# Designing an antibody Fv against a Calx-beta domain-containing protein

The target is a Calx-beta domain-containing protein from a Gemmatimonadaceae bacterium.

Target sequence: MEISATQLAAGSQMYSVTYSVTATGEADVTSVEYTDASGDAISLSDVSLPWELTFIASGGATVALTAEGTVDGKLLIEYTASDSAGSNRSSNRSCTR

Starting antibody Fv: VH: QVQLVQSGAEVKKPGSSVKVSCKASGGSLSGYPVSWVRQAPGQGLEWMGWILLYYRKTNYAQKFQGRVIITADESSNTAYMELNSLKSEDTAVYYCAKSLGFTQRGNGISLNDGLDIWGQGTMVTVSS VL: DIVLTQTPLSLPVSLGDQASISCRSSQSLVDSNGNTYLHWYLQKPGQSPKLLIYKVSNRLSGVPDRFSGSGSGTDFTLKISRVEAEDLGVYFCSQTLQEQYLTFGAGTKLELK

Modelled complex:
């Protein structure tokens, strides 16, 4: 499952971006893919939950998050992007077995 | 992809200082923690400190507190490590490395992730 | 201070062997949110260290799937299912739980018999 690629508002503002993957049951997350501050896709295999990562991205950066695997319960993927003025943008996706 | 290129090898006398540079390409350094790690010949890895330029935050290992200064310049996309009052036991390869990200809890910022991209290392030799 | 103890310090192998490297922490590496801050690096002769696995098990792209990490709390293991020549070198565990005490284990040298 994935959160669709989204472009942060263009401009001079910076964003603190946090990605997370969590589960409320047994999960086997075989891969996570995310877009980093430089716009590169980063792939991780055999991901232990909970998983989170924070970095600083400039205005106009793309955020994207994908997780593949199975869950016996609920699997939640999420991003949050906050600028220095307190503006937030977030998206999440969940799935159950 | 971010790449880190360090300044060249240095030979220094005891009591002097060295300043090693670490220039990034393919991405900005200001948004990632950048660490300095050294390795004496035949020895293991020793963390010296890190900087997160966006928040103007630095942390130093207690062993180096007062001798090391870690800075960064956003306009040149370059981090620096300066080690003062050099001794022969400071002979080592000095690495810069960026982490994948960081952790923020309220106003607290920690380098909790692994160091995914490393510079090539800078040999610093301290001899009389 | 958090001390990481690696065993063995030297691990002679034949190519194709399974290898297992242990890292034990003097205190739990788990934070209040359940994150575990134990990482594995490989340093080949004459090269910079390379991150293989972070936060116990997360394998970076470009790292072969014969590498796996496991463990919890204070006891962690890196396994190589079939050792290849490119895997030879020194393996370090590292912890990043405390920001002022980022530490490395002493290393485990994986070498041919």
């Amino acid at each position: 499952m994935e959160i669709s690629a989204t472009q942060l508002a263009a401009g001079s503002q910076m964003y603190s971006v946090t990605y997370s993957v969590t589960a409320t049951g047994e999960a086997d997350v075989t891969s996570v893919e995310y877009t980093d501050a430089s716009g590169d896709a980063i792939s991780l295999s055999d991901v232990s939950l909970p998983w989170e990562l924070t970095f600083i991205a400039s205005g106009g950066a793309t955020v994207a998050l994908t997780a593949e695997g199975t869950v016996d319960g609920k699997l939640l993927i999420e991003y949050t992007a906050s600028d220095s003025a307190g503006s937030n943008r977030s998206s999440n996706r969940s799935c159950t077995r | 992809q971010v790449q880190l290129v360090q300044s060249g090898a240095e030979v220094k006398k005891p009591g002097s200082s060295v300043k090693v540079s670490c220039k990034a390409s393919g991405g900005s350094l200001s948004g990632y923690p950048v660490s300095w790690v050294r390795q004496a010949p035949g020895q293991g890895l020793e963390w010296m400190g890190w900087i997160l330029l966006y928040y103007r935050k630095t942390n130093y290992a207690q062993k180096f507190q007062g001798r090391v200064i870690i800075t960064a310049d956003e306009s040149s996309n370059t981090a620096y490590m300066e080690l003062n009052s050099l001794k022969s036991e400071d002979t080592a390869v000095y690495y810069c490395a960026k982490s994948l990200g960081f952790t923020q809890r309220g106003n607290g910022i920690s380098l909790n992730d692994g160091l995914d991209i490393w510079g090539q290392g800078t040999m610093v030799t301290v001899s009389s | 201070d958090i001390v990481l103890t690696q065993t063995p310090l030297s691990l002679p192998v034949s190519l194709g062997d399974q290898a297992s490297i242990s890292c034990r922490s003097s205190q739990s590496l788990v934070d209040s949110n359940g994150n575990t801050y134990l990482h594995w690096y490989l340093q080949k002769p004459g090269q910079s260290p390379k991150l293989l696995i972070y936060k116990v098990s997360n394998r970076l792209s470009g790292v072969p799937d014969r590498f796996s990490g496991s463990g919890s709390g204070t006891d962690f293991t890196l396994k190589i299912s079939r050792v290849e020549a490119e895997d030879l070198g020194v393996y370090f565990c590292s912890q990043t739980l405390q920001e002022q005490y980022l530490t490395f284990g002493a290393g485990t040298k994986l070498e041919l018999k």

Heavy- and light-chain residues carry the prefixes H: and L:, and target residues have none. Numbering runs sequentially along each chain, without a standard antibody scheme. All structures and outcomes here are computed, from an assessment of the modelled interface, and none is measured.

## The site

The Fv lies along the target's strands and adjoining loops. The heavy chain covers M14 and the strand from E52 to I56, with aromatic side chains gathered around I56, and also reaches the loop at A37 and S38. The light chain, mainly through CDR-L2, follows the stretch from S43 to W51, pairing backbone with backbone at S43 and S45.

Each design is built on the current lead and compared with it, beginning with the starting Fv.

## Design 1: G to K at position H:101

H:G101, in CDR-H3, only grazes L53 and T54. Replacing it with lysine is expected to hurt badly. The variant has no reliably modelled binding mode, so its contacts are unknown. A long, charged side chain may not fit so near the target strand, or the loop may need glycine's backbone freedom.

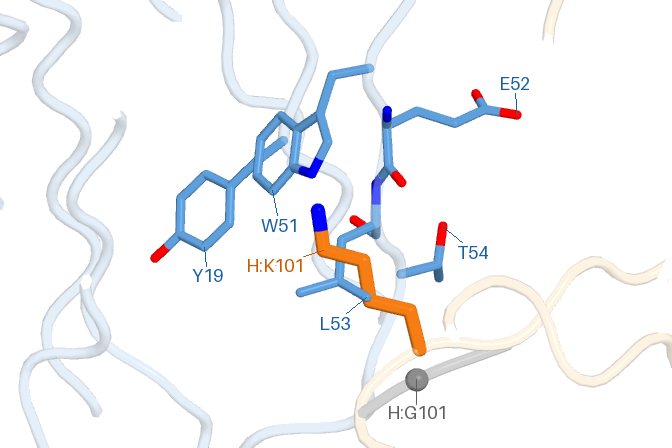
G to K at H:101, overlaid on the earlier design's pose near W51, E52, L53 and T54, with the old side chain gray, the new one orange and target residues blue. The close-ups each come from a single predicted structure, whose polar contacts are dashed; the discussion ignores those that don't recur across predictions.

## Design 2: R to K at position H:105

H:R105 forms a salt bridge with E52, and lysine keeps the positive charge on a shorter side chain. The calculation sees essentially no difference, and the lead stands. H:K105 makes no persistent contact with the target, which suggests that this salt bridge contributes little.

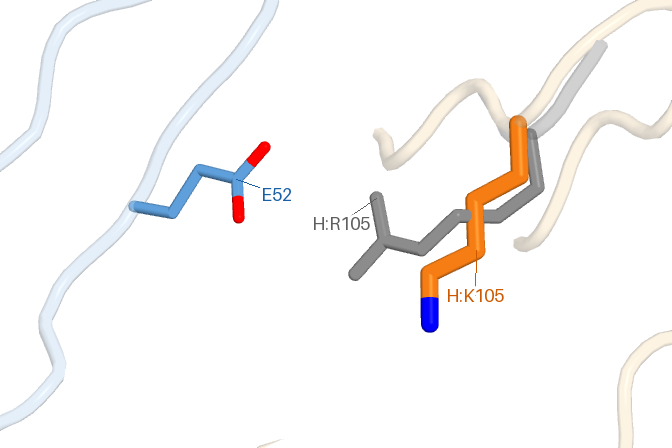
R to K at H:105, shown with E52.

## Design 3: Y to I at position H:54

H:Y54, in CDR-H2, rests against M14 and I56. With isoleucine here, the Fv is a much poorer predicted binder and cannot be placed on the target with confidence. Isoleucine is hydrophobic too, but its short, β-branched side chain probably cannot cover these residues as a flat ring does.

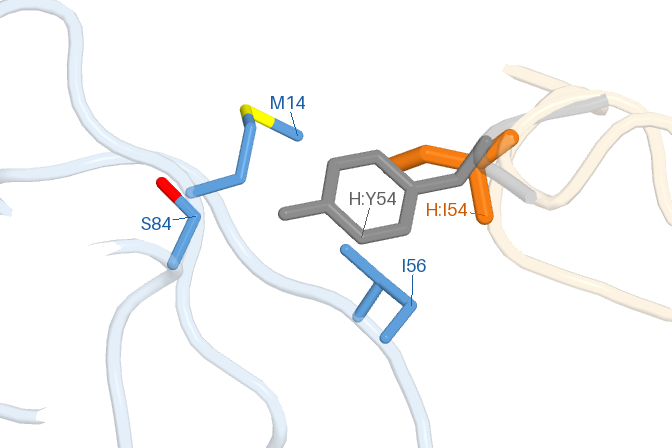
Y to I at H:54, with M14, I56 and S84.

## Design 4: G to S at position H:27

H:G27, in CDR-H1, lightly brushes S38. Serine leaves predicted binding about where it was and is not kept. It lies against S38, but H:Y32 loses its hold on A37, and H:K55's neighbor in name only, the light-chain residue L:K55, loses its hydrogen bond to the E52 backbone. The local gain may be offset by these losses.

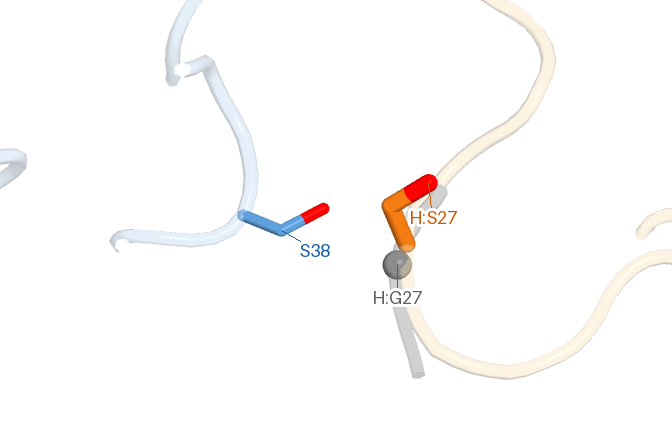
G to S at H:27, beside S38.

## Design 5: G to A at position L:34

L:G34, in CDR-L1, makes only glancing contact with P50. Adding a methyl group is neither favored nor disfavored by the calculation, so glycine stays. The alanine does settle against P50, but so small a contact apparently counts for little.

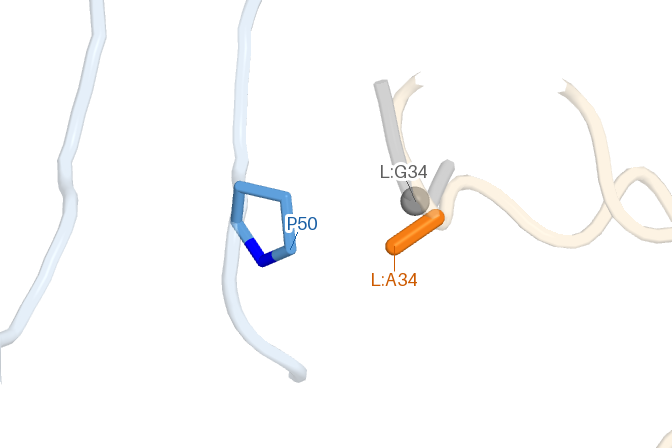
G to A at L:34, beside P50.

## Design 6: L to E at position H:100, F to Y at H:102 and G to D at L:34

H:L100 skims Y34 and L53, and L:G34 skims P50. H:F102 lies across T54, F55 and I56 and makes a backbone hydrogen bond with T54.

Together the substitutions give a large predicted loss, with no dependable model of the complex. New carboxylates near nonpolar surface could be costly, as could a hydroxyl on a closely fitted ring, but this design cannot separate those effects.

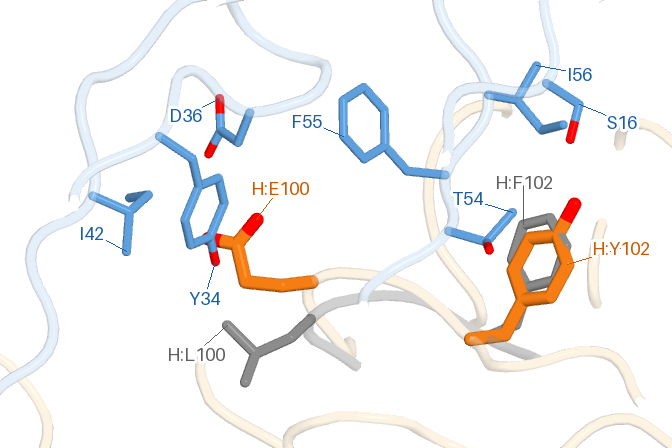
F to Y at H:102 and L to E at H:100, with target residues including Y34, D36, T54, F55 and I56.

## Design 7: G to M at position H:31

The backbone of H:G31 hydrogen-bonds to that of I56. Methionine makes no appreciable difference to the prediction and is not carried forward. Its side chain meets M14 and I56, but the backbone bond disappears, along with the contacts between H:Y32 and A37. Added hydrophobic contact seems only to balance what is lost.

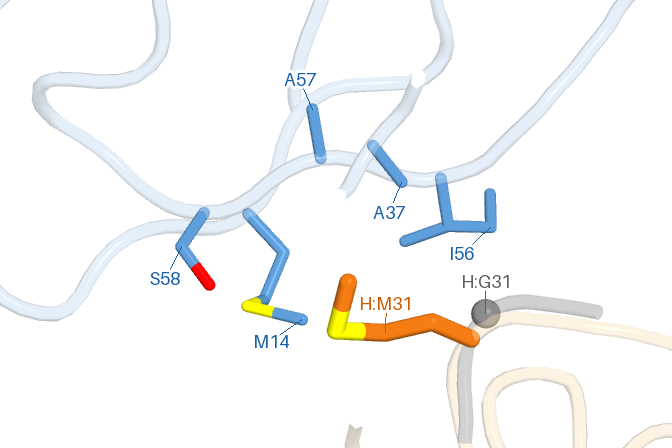
G to M at H:31, with M14, A37, I56, A57 and S58.

## Design 8: S to T at position L:57

L:S57, in CDR-L2, hydrogen-bonds to the backbones of D46 and S48 and to the S48 side chain. Threonine is expected to help, and this design becomes the current lead. The hydrogen bonds are unchanged, so the contacts do not explain the gain. Perhaps the extra methyl group steadies the hydroxyl in a useful orientation.

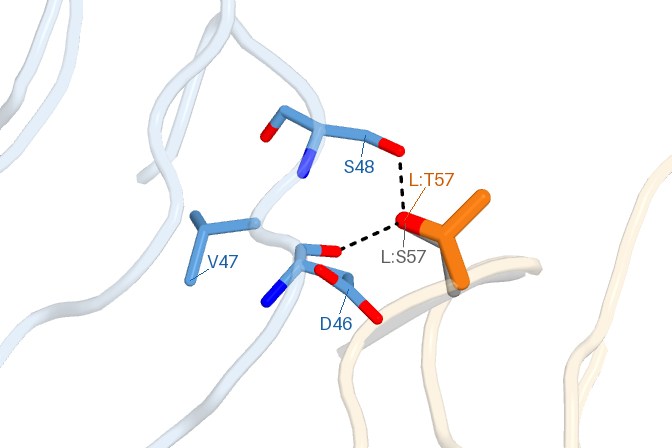
S to T at L:57, with D46, V47 and S48.

## Design 9: R to W at position L:59

L:R59 pairs its backbone with S45, leans against that residue and forms a salt bridge with D46. The calculation strongly disfavors tryptophan. The S45 contacts survive, but the salt bridge goes, and L:T57 loses its bond to the S48 backbone. Unlike the pairing with E52, this charge pair appears important, although the ring's bulk may also disturb the loop.

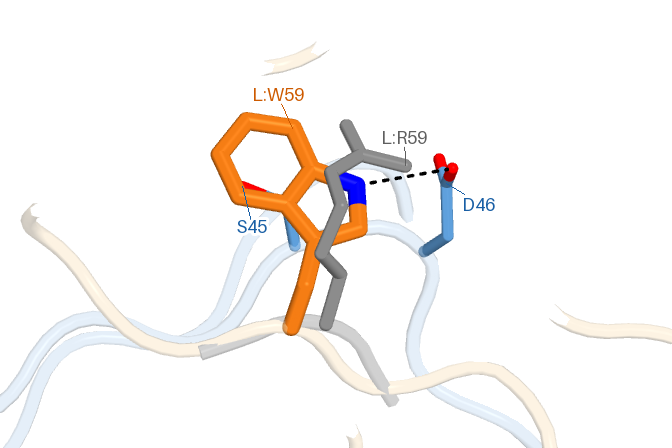
R to W at L:59, with S45 and D46.

## Design 10: Y to L at position H:54

The lead still has H:Y54 against M14 and I56. Leucine brings a predicted loss, though a milder one than isoleucine did. It reaches both target residues, and H:Y32 gains contact with F55. Since both aliphatic replacements fall short, the patch probably prefers a broad aromatic face, with leucine's shape the closer substitute.

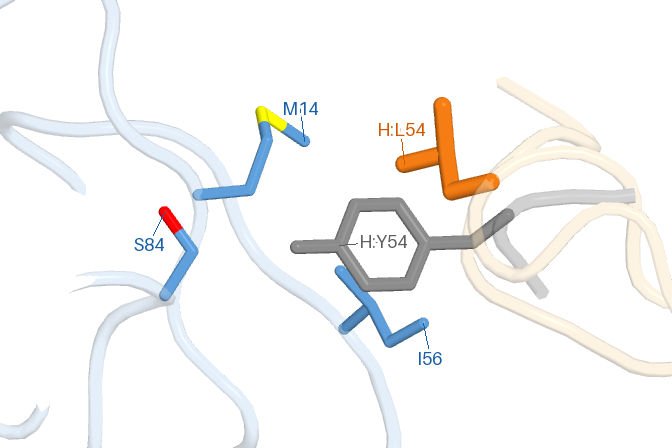
Y to L at H:54, with M14, I56 and S84.

## Design 11: F to E at position H:102

H:F102 spans T54, F55 and I56 while its backbone bonds to T54. Glutamate, introduced alone, is expected to hurt severely, and no trustworthy bound arrangement emerges. The likely cause is the exchange of a nonpolar ring for a charge that is costly to strip of water beside F55 and I56.

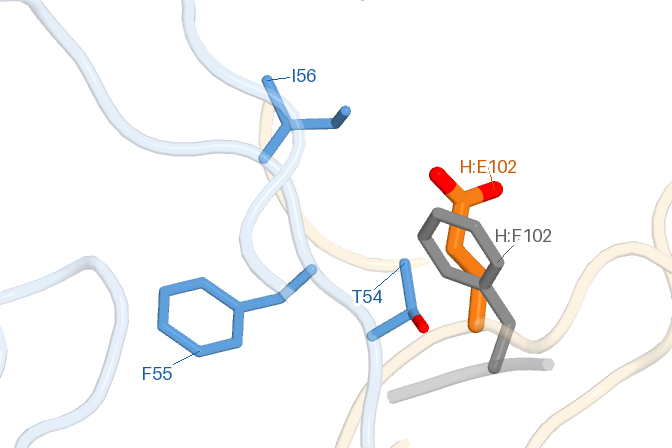
F to E at H:102, with T54, F55 and I56.

## Design 12: N to I at position L:58

L:N58 touches V47 and hydrogen-bonds to the S48 backbone. The isoleucine variant is a better predicted binder and takes over as the current lead, retaining L:T57. L:I58 gives up the hydrogen bond but nestles against both L44 and V47. Farther away, the backbone bond from H:G26 to S38, seen in the starting Fv, reappears. Covering the leucine and valine plausibly repays the lost polar contact.

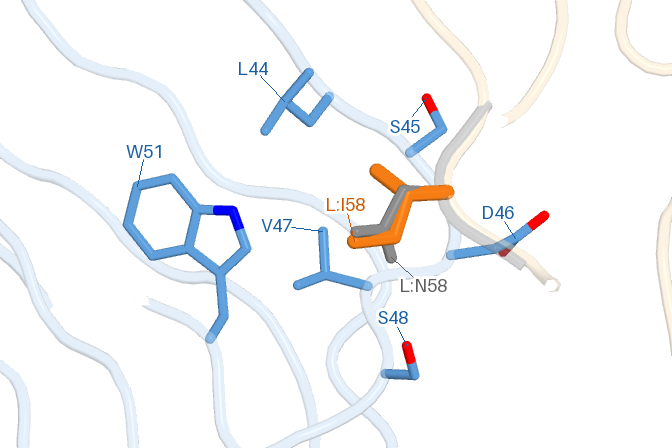
N to I at L:58, with L44 through S48 and W51.

## Design 13: N to W at position L:33

L:N33, in CDR-L1, has only marginal contact with P50. Predicted binding is much the same with tryptophan, and the lead is unchanged. The large ring engages P50 no more than asparagine does, so this position probably sits too far out for extra size to matter.

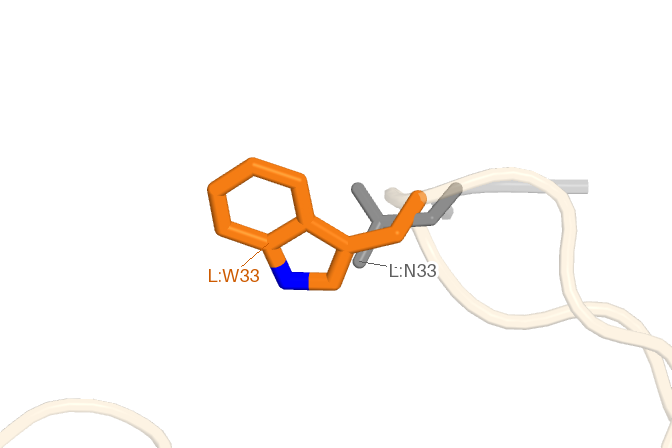
N to W at L:33, with no target residue near enough to be drawn.

## Design 14: G to H at position H:26

H:G26 hydrogen-bonds through its backbone to S38. Histidine yields neither a predicted gain nor a loss and is set aside. The bond vanishes, and H:H26 merely grazes S38 and D40, suggesting a tolerant edge of the interface.

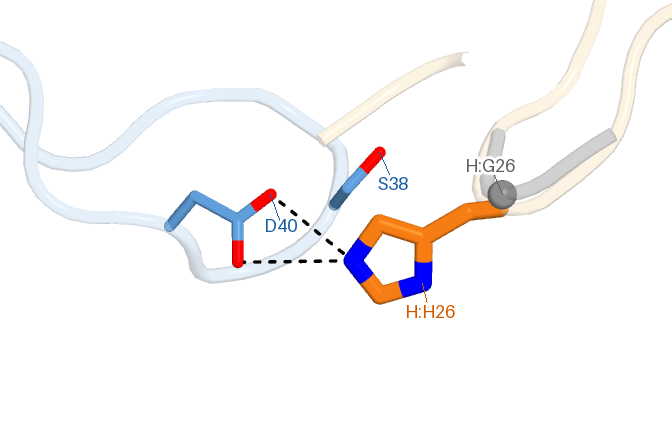
G to H at H:26, with S38 and D40.

## Design 15: S to I at position H:30, G to S at H:31 and G to P at H:114

Neither H:S30 nor H:G114 has a lasting target contact, while H:G31 pairs with the I56 backbone. The calculation favors the combination, which becomes the current lead.

H:I30 now lies against M14. H:S31 keeps the backbone pairing and adds a side-chain hydrogen bond to the I56 backbone, and H:Q104 gains a hydrogen bond to S16. H:P114 remains clear of the target, though it may stiffen CDR-H3. Any of these could contribute, and no single substitution can be given the credit.

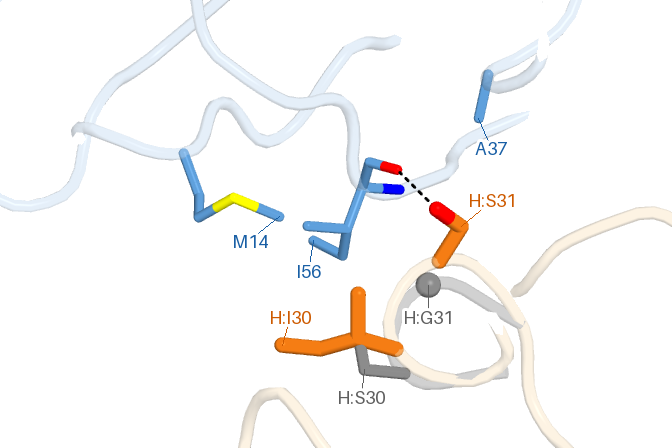
G to S at H:31 and S to I at H:30, with M14, A37 and I56.

## The resulting Fv

Design 15 is the best overall, carrying L:T57, L:I58, H:I30, H:S31 and H:P114. It is a far better predicted binder than the starting Fv, and its interface is modelled with confidence.

Final sequence: VH: QVQLVQSGAEVKKPGSSVKVSCKASGGSLISYPVSWVRQAPGQGLEWMGWILLYYRKTNYAQKFQGRVIITADESSNTAYMELNSLKSEDTAVYYCAKSLGFTQRGNGISLNDPLDIWGQGTMVTVSS VL: DIVLTQTPLSLPVSLGDQASISCRSSQSLVDSNGNTYLHWYLQKPGQSPKLLIYKVTIRLSGVPDRFSGSGSGTDFTLKISRVEAEDLGVYFCSQTLQEQYLTFGAGTKLELK

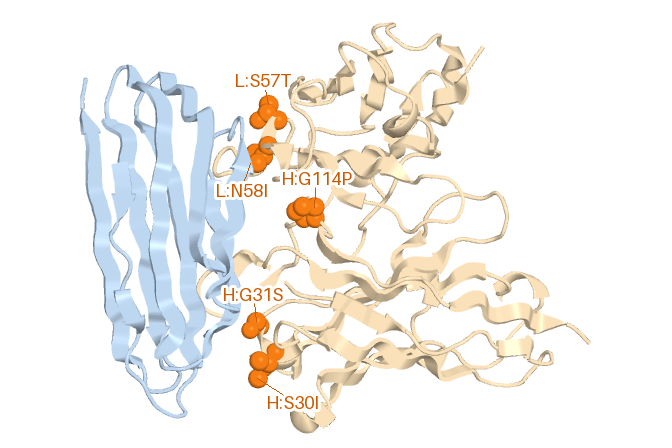
The whole final complex, with the target pale blue, the binder pale orange and side chains that differ from the start as orange spheres.

## What this target wants from a binder

On the heavy chain, the predictions favor aromatic cover for the nonpolar surface of M14, F55 and I56, with tyrosine at H:54 and phenylalanine at H:102, next to glycine at H:101. Isoleucine at H:30 and serine at H:31 suit the same surface, though they are supported only as a group with H:P114.

On the light chain, they favor a CDR-L2 matched to the stretch from S43 to S48: threonine at L:57 for hydrogen bonds, isoleucine at L:58 against L44 and V47, and arginine at L:59 opposite D46.

They disfavor lysine at H:101, glutamate at H:102, aliphatic replacements at H:54 and trading the D46 salt bridge for a bulky ring. The single substitutions tried at H:26, H:27, H:105, L:33 and L:34 offer little predicted benefit or harm.